# Editing an antibody against a Deinococcus DUF4258 protein

Our target is a DUF4258 domain-containing protein from Deinococcus.

Target sequence: MTGGFDFTTEEVQQWEIDAIWQAIDESTLRFSLHAASELSLDALTTEDVLDAISLYDEVSKDLPDNDLGRAAGINFDRHLETVTIRAKVGWNRNGYYIVITVMSN

Starting antibody Fv: VH: QVQLVQSGAEVKKPGASVKVSCKAFGYTFTNGLIHWVRQAPGQGLEWVGWIYPSKGETRYAQKFQGRVTMTRDTSISTAYMELSRLRSDDTAVYYCARSRRSQPDYLDSWGQGTMVTVSS VL: DIQMTQSPSSVSASVGDRVTIACQASQYNPNYVNWYQQRPGKAPQLLIYAEDKLQSGVPSRFSGSGSGTDFTLTINSLQPEDFATYYCQQRYKQHLTFGGGTKLEIK

Here is the predicted structure of the unmutated complex.
């Protein structure tokens, strides 16, 4: 993944969060086909995901690392009464932020 | 253009409850948070908690957990804060204030404040 | 929870002076510090958000800076309307915490 994030550090930088929040404000945050299908499977709405990103309880960064097979990006965790919603936001090389996975547990 | 209008001053006795209202204008009420912040006479600002009107979700400062209840009525764009088992050190001005859902870190609009006086 | 300590608790200054107000967080928090101005008898108003960004209508004589746990508000060339109380604030998780305030008085 290129652009949109600082992959020289595992620490989530506030400007990275601000950029994603600005994408929400500008309606430029996209959802991957995979993330959209996960909403159906987990009975989540787009609003639930935007809420998790905006009102997160914890954030973490996944650096680019093909050895683990996971996508790079920032995870937003929101703790609700009985469930935690995680939304992972990546950067598309075409110049926009994109929700690439959604899960609840 | 955003405006928050609060209910009027209240005088209460120790042990009673008070419910303060905050009516929102000039934005989509369900697309922001309403925070409550109090200020005792001559003292600083103290965050009480917030409500997210879209889902009714709340977060309370630990000090107020168990005594405060925040609610809303989205049909009239109004948030409420109820504080129970009042004591004299609850005497303060209670402000409502808004943060945008996508910018929850800061309070960009404030109500005029509601004086709550608790005296025997 | 996080605590925010402001210093000084009060300062006397003259019109035209430069004033710096400090705010220290009790632990590292990546979230930005925000600043509010409260004039006597009025509700607080947002002054600076996201550490160094001026709210609409705020004069350029106000500036914010900081890193780690140490943050400052600077007012260059004080004007009569700047005599007020200033509060720093941070979000930690989903709770907000204000500093104790700094009262700026005319000398």
């Amino acid at each position: 993944m290129t652009g949109g994030f600082d992959f020289t550090t595992e620490e989530v930088q506030q400007w990275e969060i601000d950029a994603i929040w600005q994408a929400i404000d500008e309606s430029t945050l996209r959802f991957s086909l995979h993330a959209a299908s996960e909403l159906s499977l987990d009975a989540l709405t787009t609003e639930d995901v935007l809420d998790a990103i905006s009102l997160y309880d914890e954030v973490s960064k996944d650096l680019p690392d093909n050895d683990l097979g996971r996508a790079a990006g920032i995870n937003f965790d929101r703790h609700l009464e009985t469930v935690t919603i995680r939304a992972k936001v990546g950067w598309n090389r075409n110049g926009y932020y994109i929700v690439i996975t959604v899960m609840s547990n | 253009q955003v405006q928050l209008v609060q209910s009027g001053a209240e005088v209460k006795k120790p042990g009673a409850s008070v419910k303060v209202s905050c009516k929102a204008f000039g934005y989509t009420f369900t697309n922001g948070l309403i925070h409550w912040v109090r200020q005792a006479p001559g003292q600083g600002l103290e965050w009480v908690g917030w409500i997210y009107p879209s889902k009714g979700e709340t977060r309370y400062a630990q000090k107020f957990q168990g005594r405060v209840t925040m609610t809303r009525d989205t049909s009239i764009s109004t948030a409420y804060m109820e504080l129970s088992r009042l004591r004299s050190d609850d005497t303060a001005v209670y402000y409502c204030a808004r943060s945008r859902r996508s910018q929850p870190d800061y309070l960009d609009s404030w109500g005029q404040g509601t004086m709550v006086t608790v005296s025997s | 929870d996080i605590q925010m300590t402001q210093s000084p608790s009060s300062v006397s200054a003259s019109v035209g002076d430069r004033v710096t107000i400090a705010c220290q967080a009790s632990q590292y928090n990546p979230n930005y510090v925000n600043w509010y101005q409260q004039r006597p008898g009025k509700a607080p108003q947002l002054l600076i958000y996201a550490e160094d960004k001026l709210q609409s209508g705020v004069p350029s004589r106000f500036s914010g800076s900081g890193s780690g746990t140490d943050f400052t508000l600077t007012i260059n060339s004080l004007q009569p309307e700047d005599f007020a109380t200033y509060y720093c604030q941070q979000r930690y998780k989903q709770h907000l915490t204000f500093g104790g305030g700094t009262k700026l008085e005319i000398k």

Every structure and binding outcome here is a computer prediction, and none has been measured.

## CDR-H3 and its heavy-chain neighbors

We begin with H:Glu57Lys + H:Pro104Gln, where H: and L: mark the antibody's heavy and light chains, target residues have no prefix, and each chain is numbered sequentially. The glutamate forms a salt bridge with Arg78, and the proline rests against Trp21 and Leu55. After these edits, the binder shows a large predicted loss in affinity.

It cannot be placed reliably on the target. Lysine may repel Arg78, and glutamine may loosen a loop that proline stiffens.

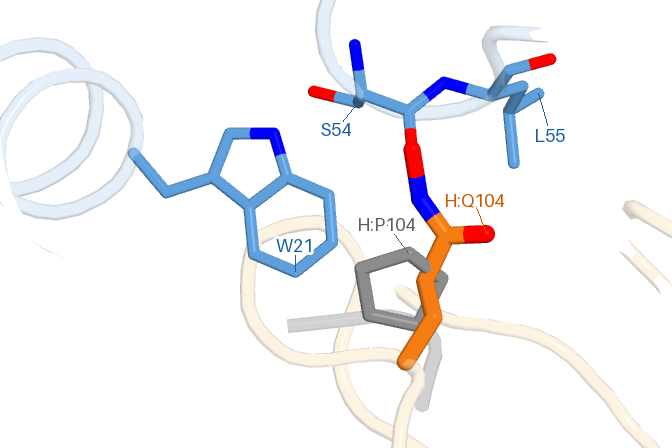
H:Pro104Gln beside Trp21, Ser54 and Leu55, with the old side chain gray, the new one orange and the target's residues blue. Each close-up shows one of several predicted models, with close polar atoms joined by dashes; only those that persist from model to model count as bonds in the text.

From the start again, take H:Ser102Thr + H:Asp105Asn. The serine hydrogen-bonds to Asp25, and the aspartate lies against Trp21. The pair seems to enhance predicted affinity, and it becomes the running best, on which we build.

Threonine keeps the hydrogen bond and also presses against Ile24 and Asp25. Asparagine stays on Trp21, although H:Pro104 leaves Leu55. The added methyl group could help, as could shedding a negative charge near an acidic target.

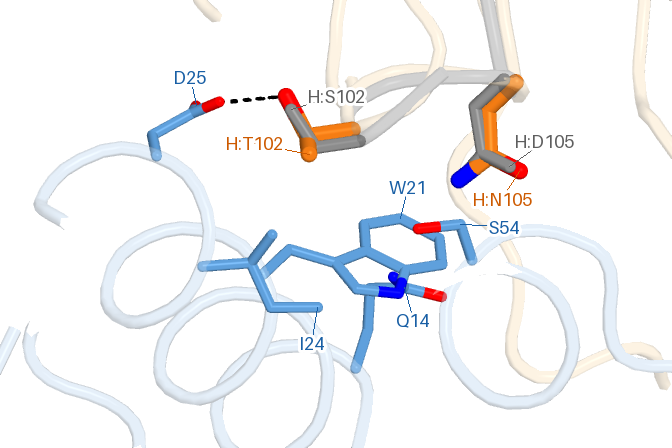
H:Ser102Thr + H:Asp105Asn with Trp21, Ile24 and Asp25.

Now consider H:Leu33Lys + H:Arg59Lys. The leucine touches Leu55, while the arginine pairs with Asp57 and bonds to the backbone of His79, close to Arg78. The predicted effect is strongly unfavorable.

No dependable binding pose emerges. One plausible cost is putting a charge against hydrophobic Leu55.

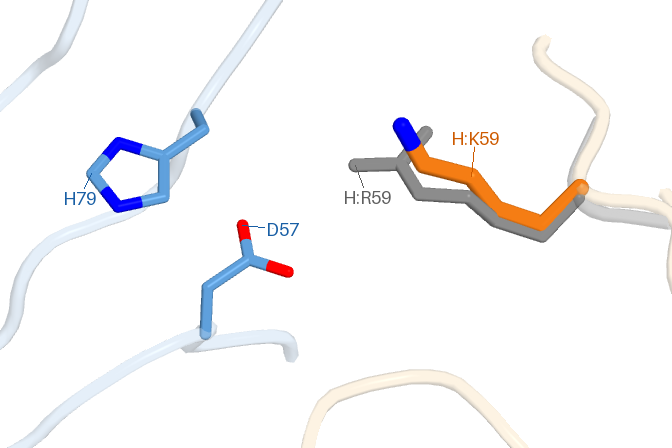
H:Arg59Lys, laid onto the earlier design's pose, with Asp57 and His79.

## The light chain around Gln14 and Tyr56

Next is H:Ser54Gly + L:Pro30Tyr + L:Tyr32Phe. The serine grazes Glu47, the proline brushes Val12 and Gln14, and the tyrosine leans on Gln14. After these edits, predicted affinity is about level with the running best, so we leave them behind.

The new tyrosine reaches Ile17, Tyr56 and Val59, and phenylalanine keeps Gln14. Glycine holds nothing steadily, and L:Tyr28 loses Glu11. Gains and losses may simply cancel.

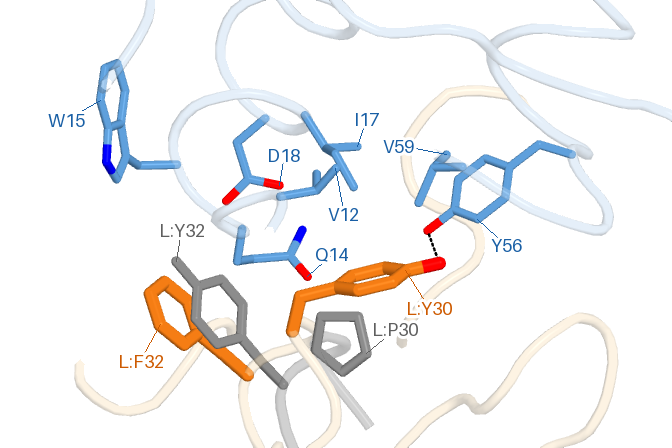
L:Pro30Tyr + L:Tyr32Phe among Gln14, Ile17, Tyr56 and Val59.

What about L:Asn31Leu + L:Arg91Ser? The asparagine skims Gln14 and Tyr56, and the arginine hydrogen-bonds to the Tyr56 backbone. These edits seem to leave predicted affinity intact, and are not kept.

Leucine makes only glancing contacts, and serine makes no lasting ones. H:Pro104 regains Leu55 as L:Gln94 loses Asp57. The arginine's bond is apparently dispensable in this setting.

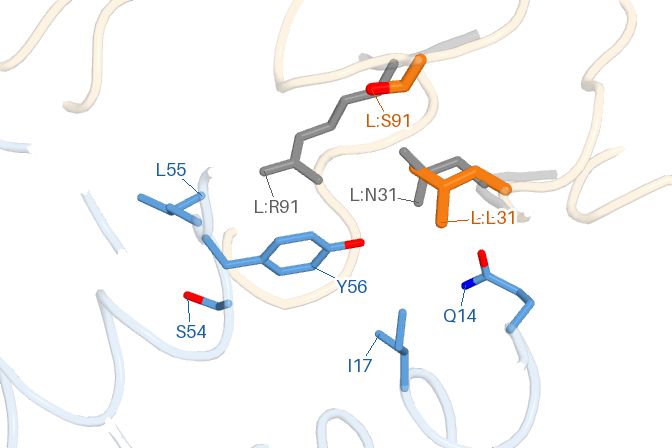
L:Asn31Leu + L:Arg91Ser near Gln14, Ile17 and Tyr56.

## The helix carrying Asp51

We turn to H:Arg101Tyr + L:Glu51Ala. The arginine forms a salt bridge with Asp51, while the glutamate has no steady partner on the target. The predicted effect is strongly favorable, and this is our new running best.

Tyrosine lies along Leu50 and Ser54, hydrogen-bonding to Asp51 and to the backbone of Leu50 and Asp51, while its own backbone bonds to Ser54. The light chain gains hydrogen bonds to Val12, Gln14 and Ser54, though H:Arg100 loses its salt bridge with Asp25. A ring that both covers the helix and bonds to it probably fits better than a flexible charge. Removing the glutamate may also contribute.

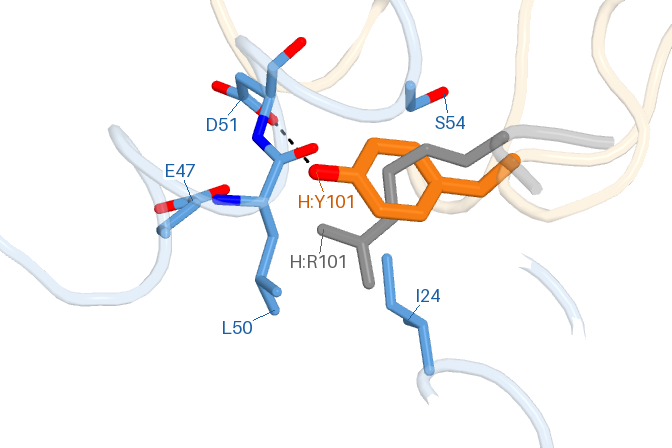
H:Arg101Tyr beside Leu50, Asp51 and Ser54.

Then comes H:Lys55Ile + L:Tyr32Ser. The lysine touches Glu47 and bridges to Asp48 and Asp51, close to positive Arg78. The tyrosine rests on Gln14 and bonds to it through its own backbone. After these edits, the binder is expected to roughly match the running best, which stays.

Isoleucine just brushes Asp51 and Arg78, and serine keeps the backbone bond. Perhaps those salt bridges earn little, given competing water and the nearby arginine.

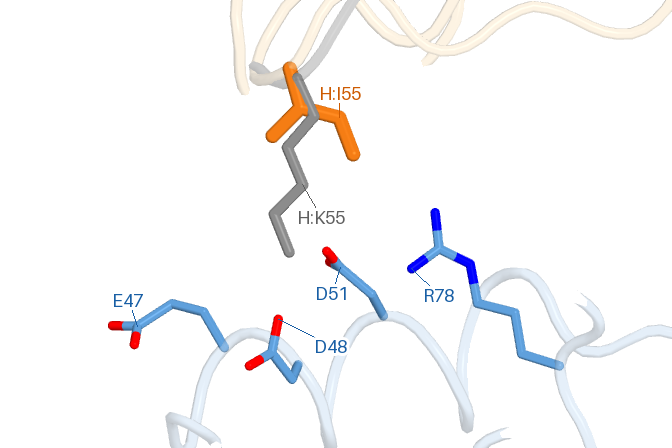
H:Lys55Ile with Glu47, Asp48, Asp51 and Arg78.

## CDR-L3 and the neighboring loops

Our next design is H:Asn105Phe + L:Tyr32Thr + L:Arg91Leu. The asparagine meets Trp21, the tyrosine meets Gln14, and the arginine lies against Tyr56 while bonding to the backbone of Ser54 and Tyr56. The combination seems to diminish predicted affinity.

Phenylalanine contacts Leu55 instead of Trp21. Threonine touches Gln14 without the backbone bond, and leucine hardly reaches Tyr56. Since serine was tolerated at both light-chain positions, I suspect the departure from Trp21, although nothing isolates it.

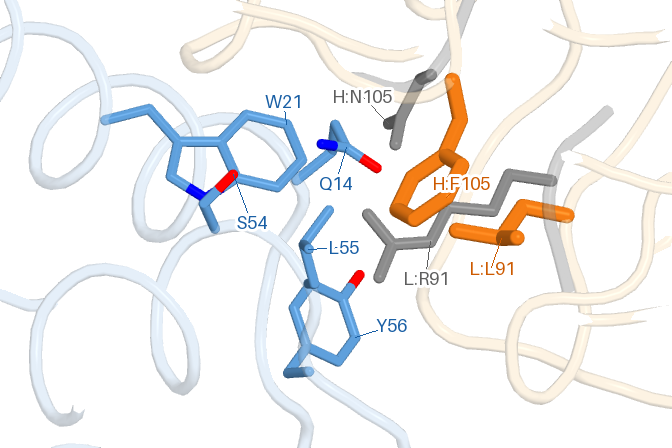
L:Arg91Leu + H:Asn105Phe with Trp21, Ser54, Leu55 and Tyr56.

Consider L:Pro30Ile + L:Lys93Arg. The proline lightly touches Val12, Gln14, Ile17 and Val59, and the lysine lies on Asp57 and pairs with Glu58. The predicted effect is neutral, so the running best stands.

Isoleucine settles against Val12, Gln13, Ile17 and Val59, and arginine preserves the salt bridge. However, L:Tyr28 loses Glu11 and Val12, and L:Gln94 loses its packing against Leu55, which may offset any gain.

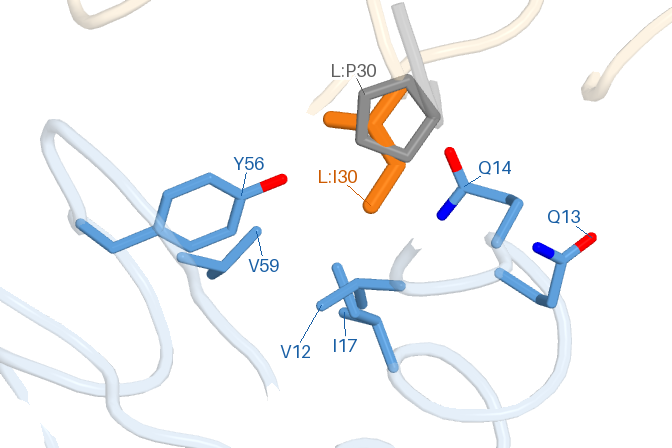
L:Pro30Ile among Val12, Gln13, Ile17 and Val59.

## CDR-H3 between the target's helices

Now we have H:Thr102Ser + L:Pro30Ile + L:His95Arg. The threonine sits against Ile24 and Asp25, the proline skims the Val12 patch, and the histidine has no stable target contact. After these edits, predicted affinity falls below the running best.

Serine retains Asp25 but loses Ile24. Isoleucine again fills out its patch, and arginine finds no partner. With L:Pro30Ile tolerated a moment ago, the missing methyl group at H:102 is a likely cause.

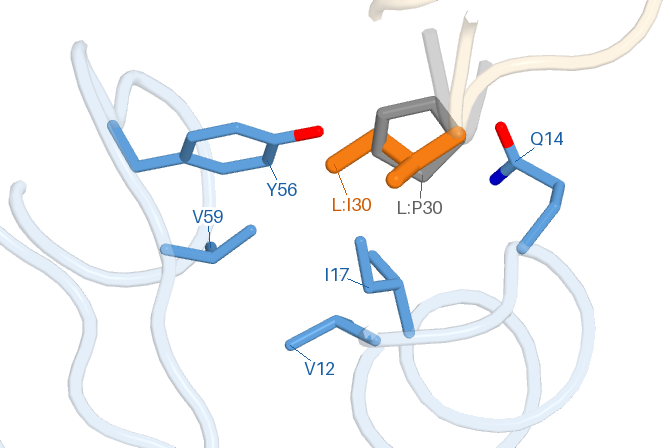
L:Pro30Ile with Val12, Ile17 and Val59.

H:Thr102Tyr + L:Pro30Ser changes the same threonine on Ile24 and Asp25, and the same proline near Val12. It seems to diminish predicted affinity sharply.

Tyrosine still touches Ile24 and Asp25, and serine touches Val12. But H:Tyr52 loses its packing against Asp51, as does H:Tyr101 against Leu50. The bulky ring may push these residues out of position.

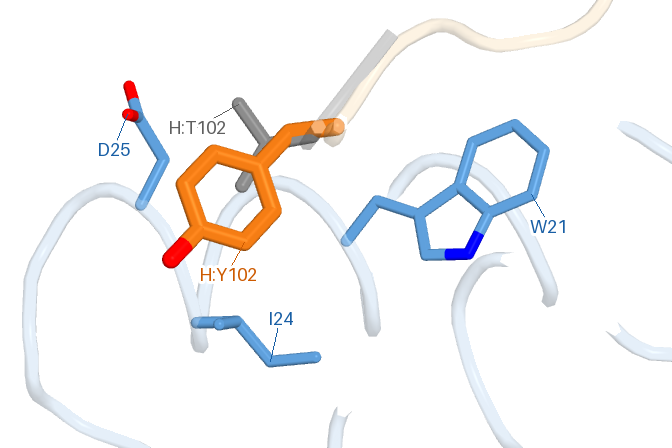
H:Thr102Tyr beside Trp21, Ile24 and Asp25.

Take H:Thr102Ala + H:Asn105Gln + L:Lys93Asn. The threonine contacts Ile24 and Asp25, the asparagine Trp21, and the lysine Asp57 and Glu58. The computed effect is strongly unfavorable.

Alanine touches Trp21 and Asp25 but misses Ile24. Glutamine only grazes Gln14 and Trp21, and the Glu58 salt bridge disappears. Three sites loosen together, so they may share the blame.

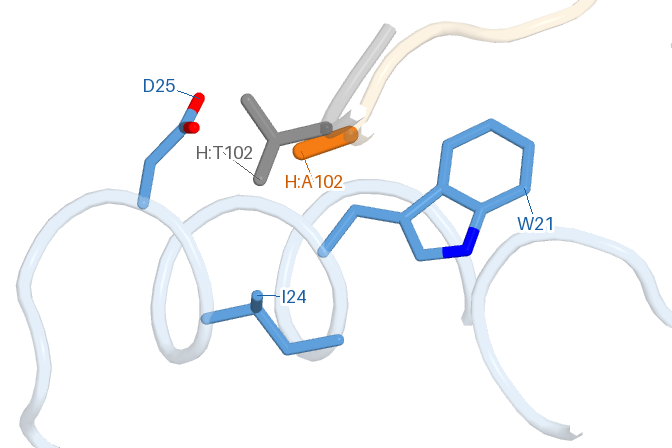
H:Thr102Ala with Trp21, Ile24 and Asp25.

In H:Tyr101Asp + H:Pro104Asp, we replace the tyrosine on Leu50, Asp51 and Ser54, and the proline on Trp21. Afterward, the binder shows a large predicted loss in affinity.

H:Asp101 ends up near Asp25, H:Asp104 holds nothing steadily, and H:Tyr52 lets go of Asp51. We have probably traded good packing for repulsion between acids.

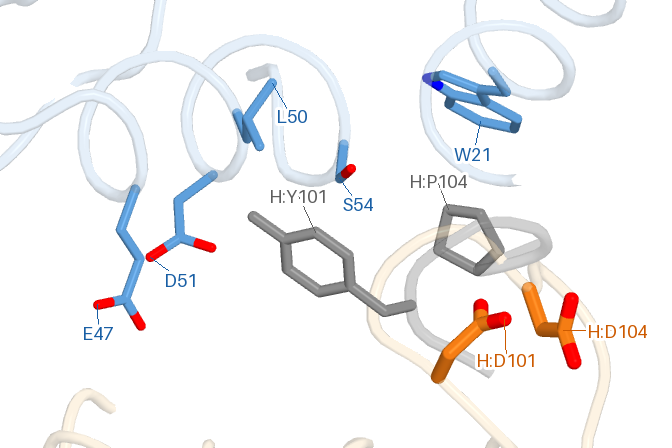
H:Tyr101Asp + H:Pro104Asp with Trp21, Leu50, Asp51 and Ser54.

## Around His79, Tyr56 and Trp21

Here is H:Arg59Leu + L:Pro30Ile + L:Asn31Thr. The arginine bonds to the His79 backbone, the proline brushes the Val12 patch, and the asparagine bonds to Tyr56. The edits seem to enhance predicted affinity, and all three enter the running best.

Isoleucine rests on Val12, but leucine has no steady contact and threonine only skims Gln14 and Tyr56. L:Tyr28 and L:Tyr32 lose hydrogen bonds, and H:Glu57 comes close to like-charged Asp51. The contacts do not explain this gain.

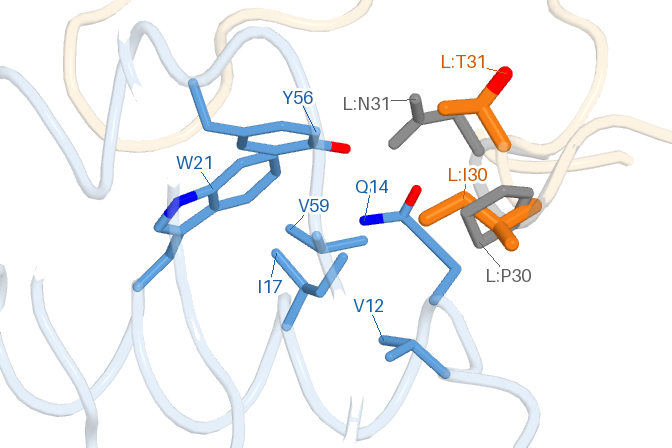
L:Pro30Ile + L:Asn31Thr near Val12, Gln14 and Tyr56.

We move to H:Asn105Pro + L:Arg91Lys. The asparagine now bonds to Gln14 as well as touching Trp21, and the arginine holds Ser54 and Tyr56. The predicted effect is strongly unfavorable.

There is no trustworthy pose to inspect. Proline may distort CDR-H3, and lysine cannot reproduce arginine's spread of hydrogen bonds, though the earlier tolerance of serine there makes proline the likelier cause.

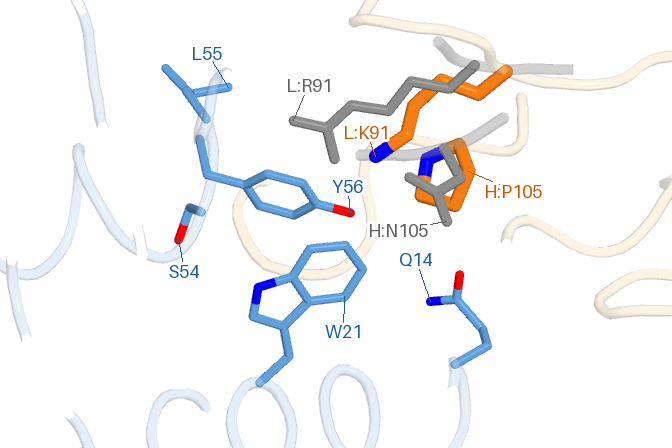
L:Arg91Lys + H:Asn105Pro with Gln14, Trp21, Ser54 and Tyr56.

Now try H:Thr102Ala + L:Thr31Ser. The heavy-chain threonine nestles against Trp21, Ile24 and Asp25 and hydrogen-bonds to Asp25, while the light-chain one grazes Gln14 and Tyr56. After these edits, predicted affinity drops far below the running best.

Alanine keeps only a contact with Asp25, without the bond, and L:Lys93 loses Asp57. Serine behaves much like the residue it replaces, which points toward H:102.

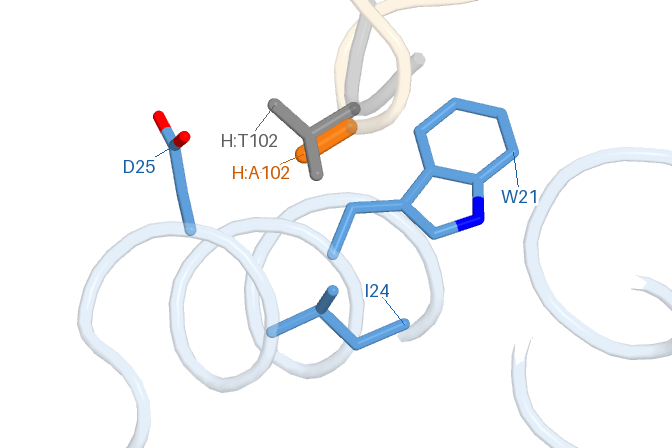
H:Thr102Ala beside Trp21, Ile24 and Asp25.

## The whole interface

The best design carries H:Arg59Leu + H:Arg101Tyr + H:Ser102Thr + H:Asp105Asn + L:Pro30Ile + L:Asn31Thr + L:Glu51Ala. It is predicted to bind far better than the start, with a confidently modelled interface.

Final sequence: VH: QVQLVQSGAEVKKPGASVKVSCKAFGYTFTNGLIHWVRQAPGQGLEWVGWIYPSKGETLYAQKFQGRVTMTRDTSISTAYMELSRLRSDDTAVYYCARSRYTQPNYLDSWGQGTMVTVSS VL: DIQMTQSPSSVSASVGDRVTIACQASQYNITYVNWYQQRPGKAPQLLIYAADKLQSGVPSRFSGSGSGTDFTLTINSLQPEDFATYYCQQRYKQHLTFGGGTKLEIK

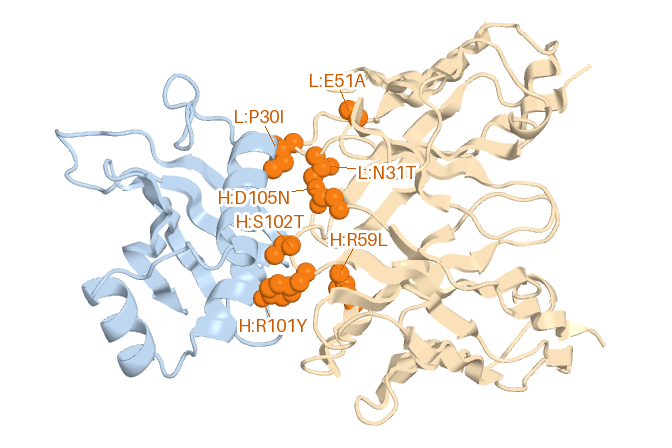
The final complex, with the target pale blue, the binder pale orange and side chains that differ from the start as orange spheres.

So what does this target want? The predictions favor a closely fitted CDR-H3: tyrosine at H:101 along Leu50, Asp51 and Ser54, threonine at H:102 offering a methyl and a hydroxyl to Ile24 and Asp25, and H:Pro104 and H:Asn105 against Trp21. Because the edits came in groups, these individual preferences are inferences.

Around that loop, the favored design keeps H:Leu33 and H:Tyr52 against Leu55, H:Glu57 opposite Arg78, L:Arg91 and L:Gln94 along Ser54 to Asp57, and a positive side chain at L:93 for Glu58. H:55 and L:30 to L:32 look more forgiving.

The predictions disfavor designs with acids at H:101 and H:104, a smaller or much bulkier residue at H:102, phenylalanine, glutamine or proline at H:105, or lysine at H:33 or H:57.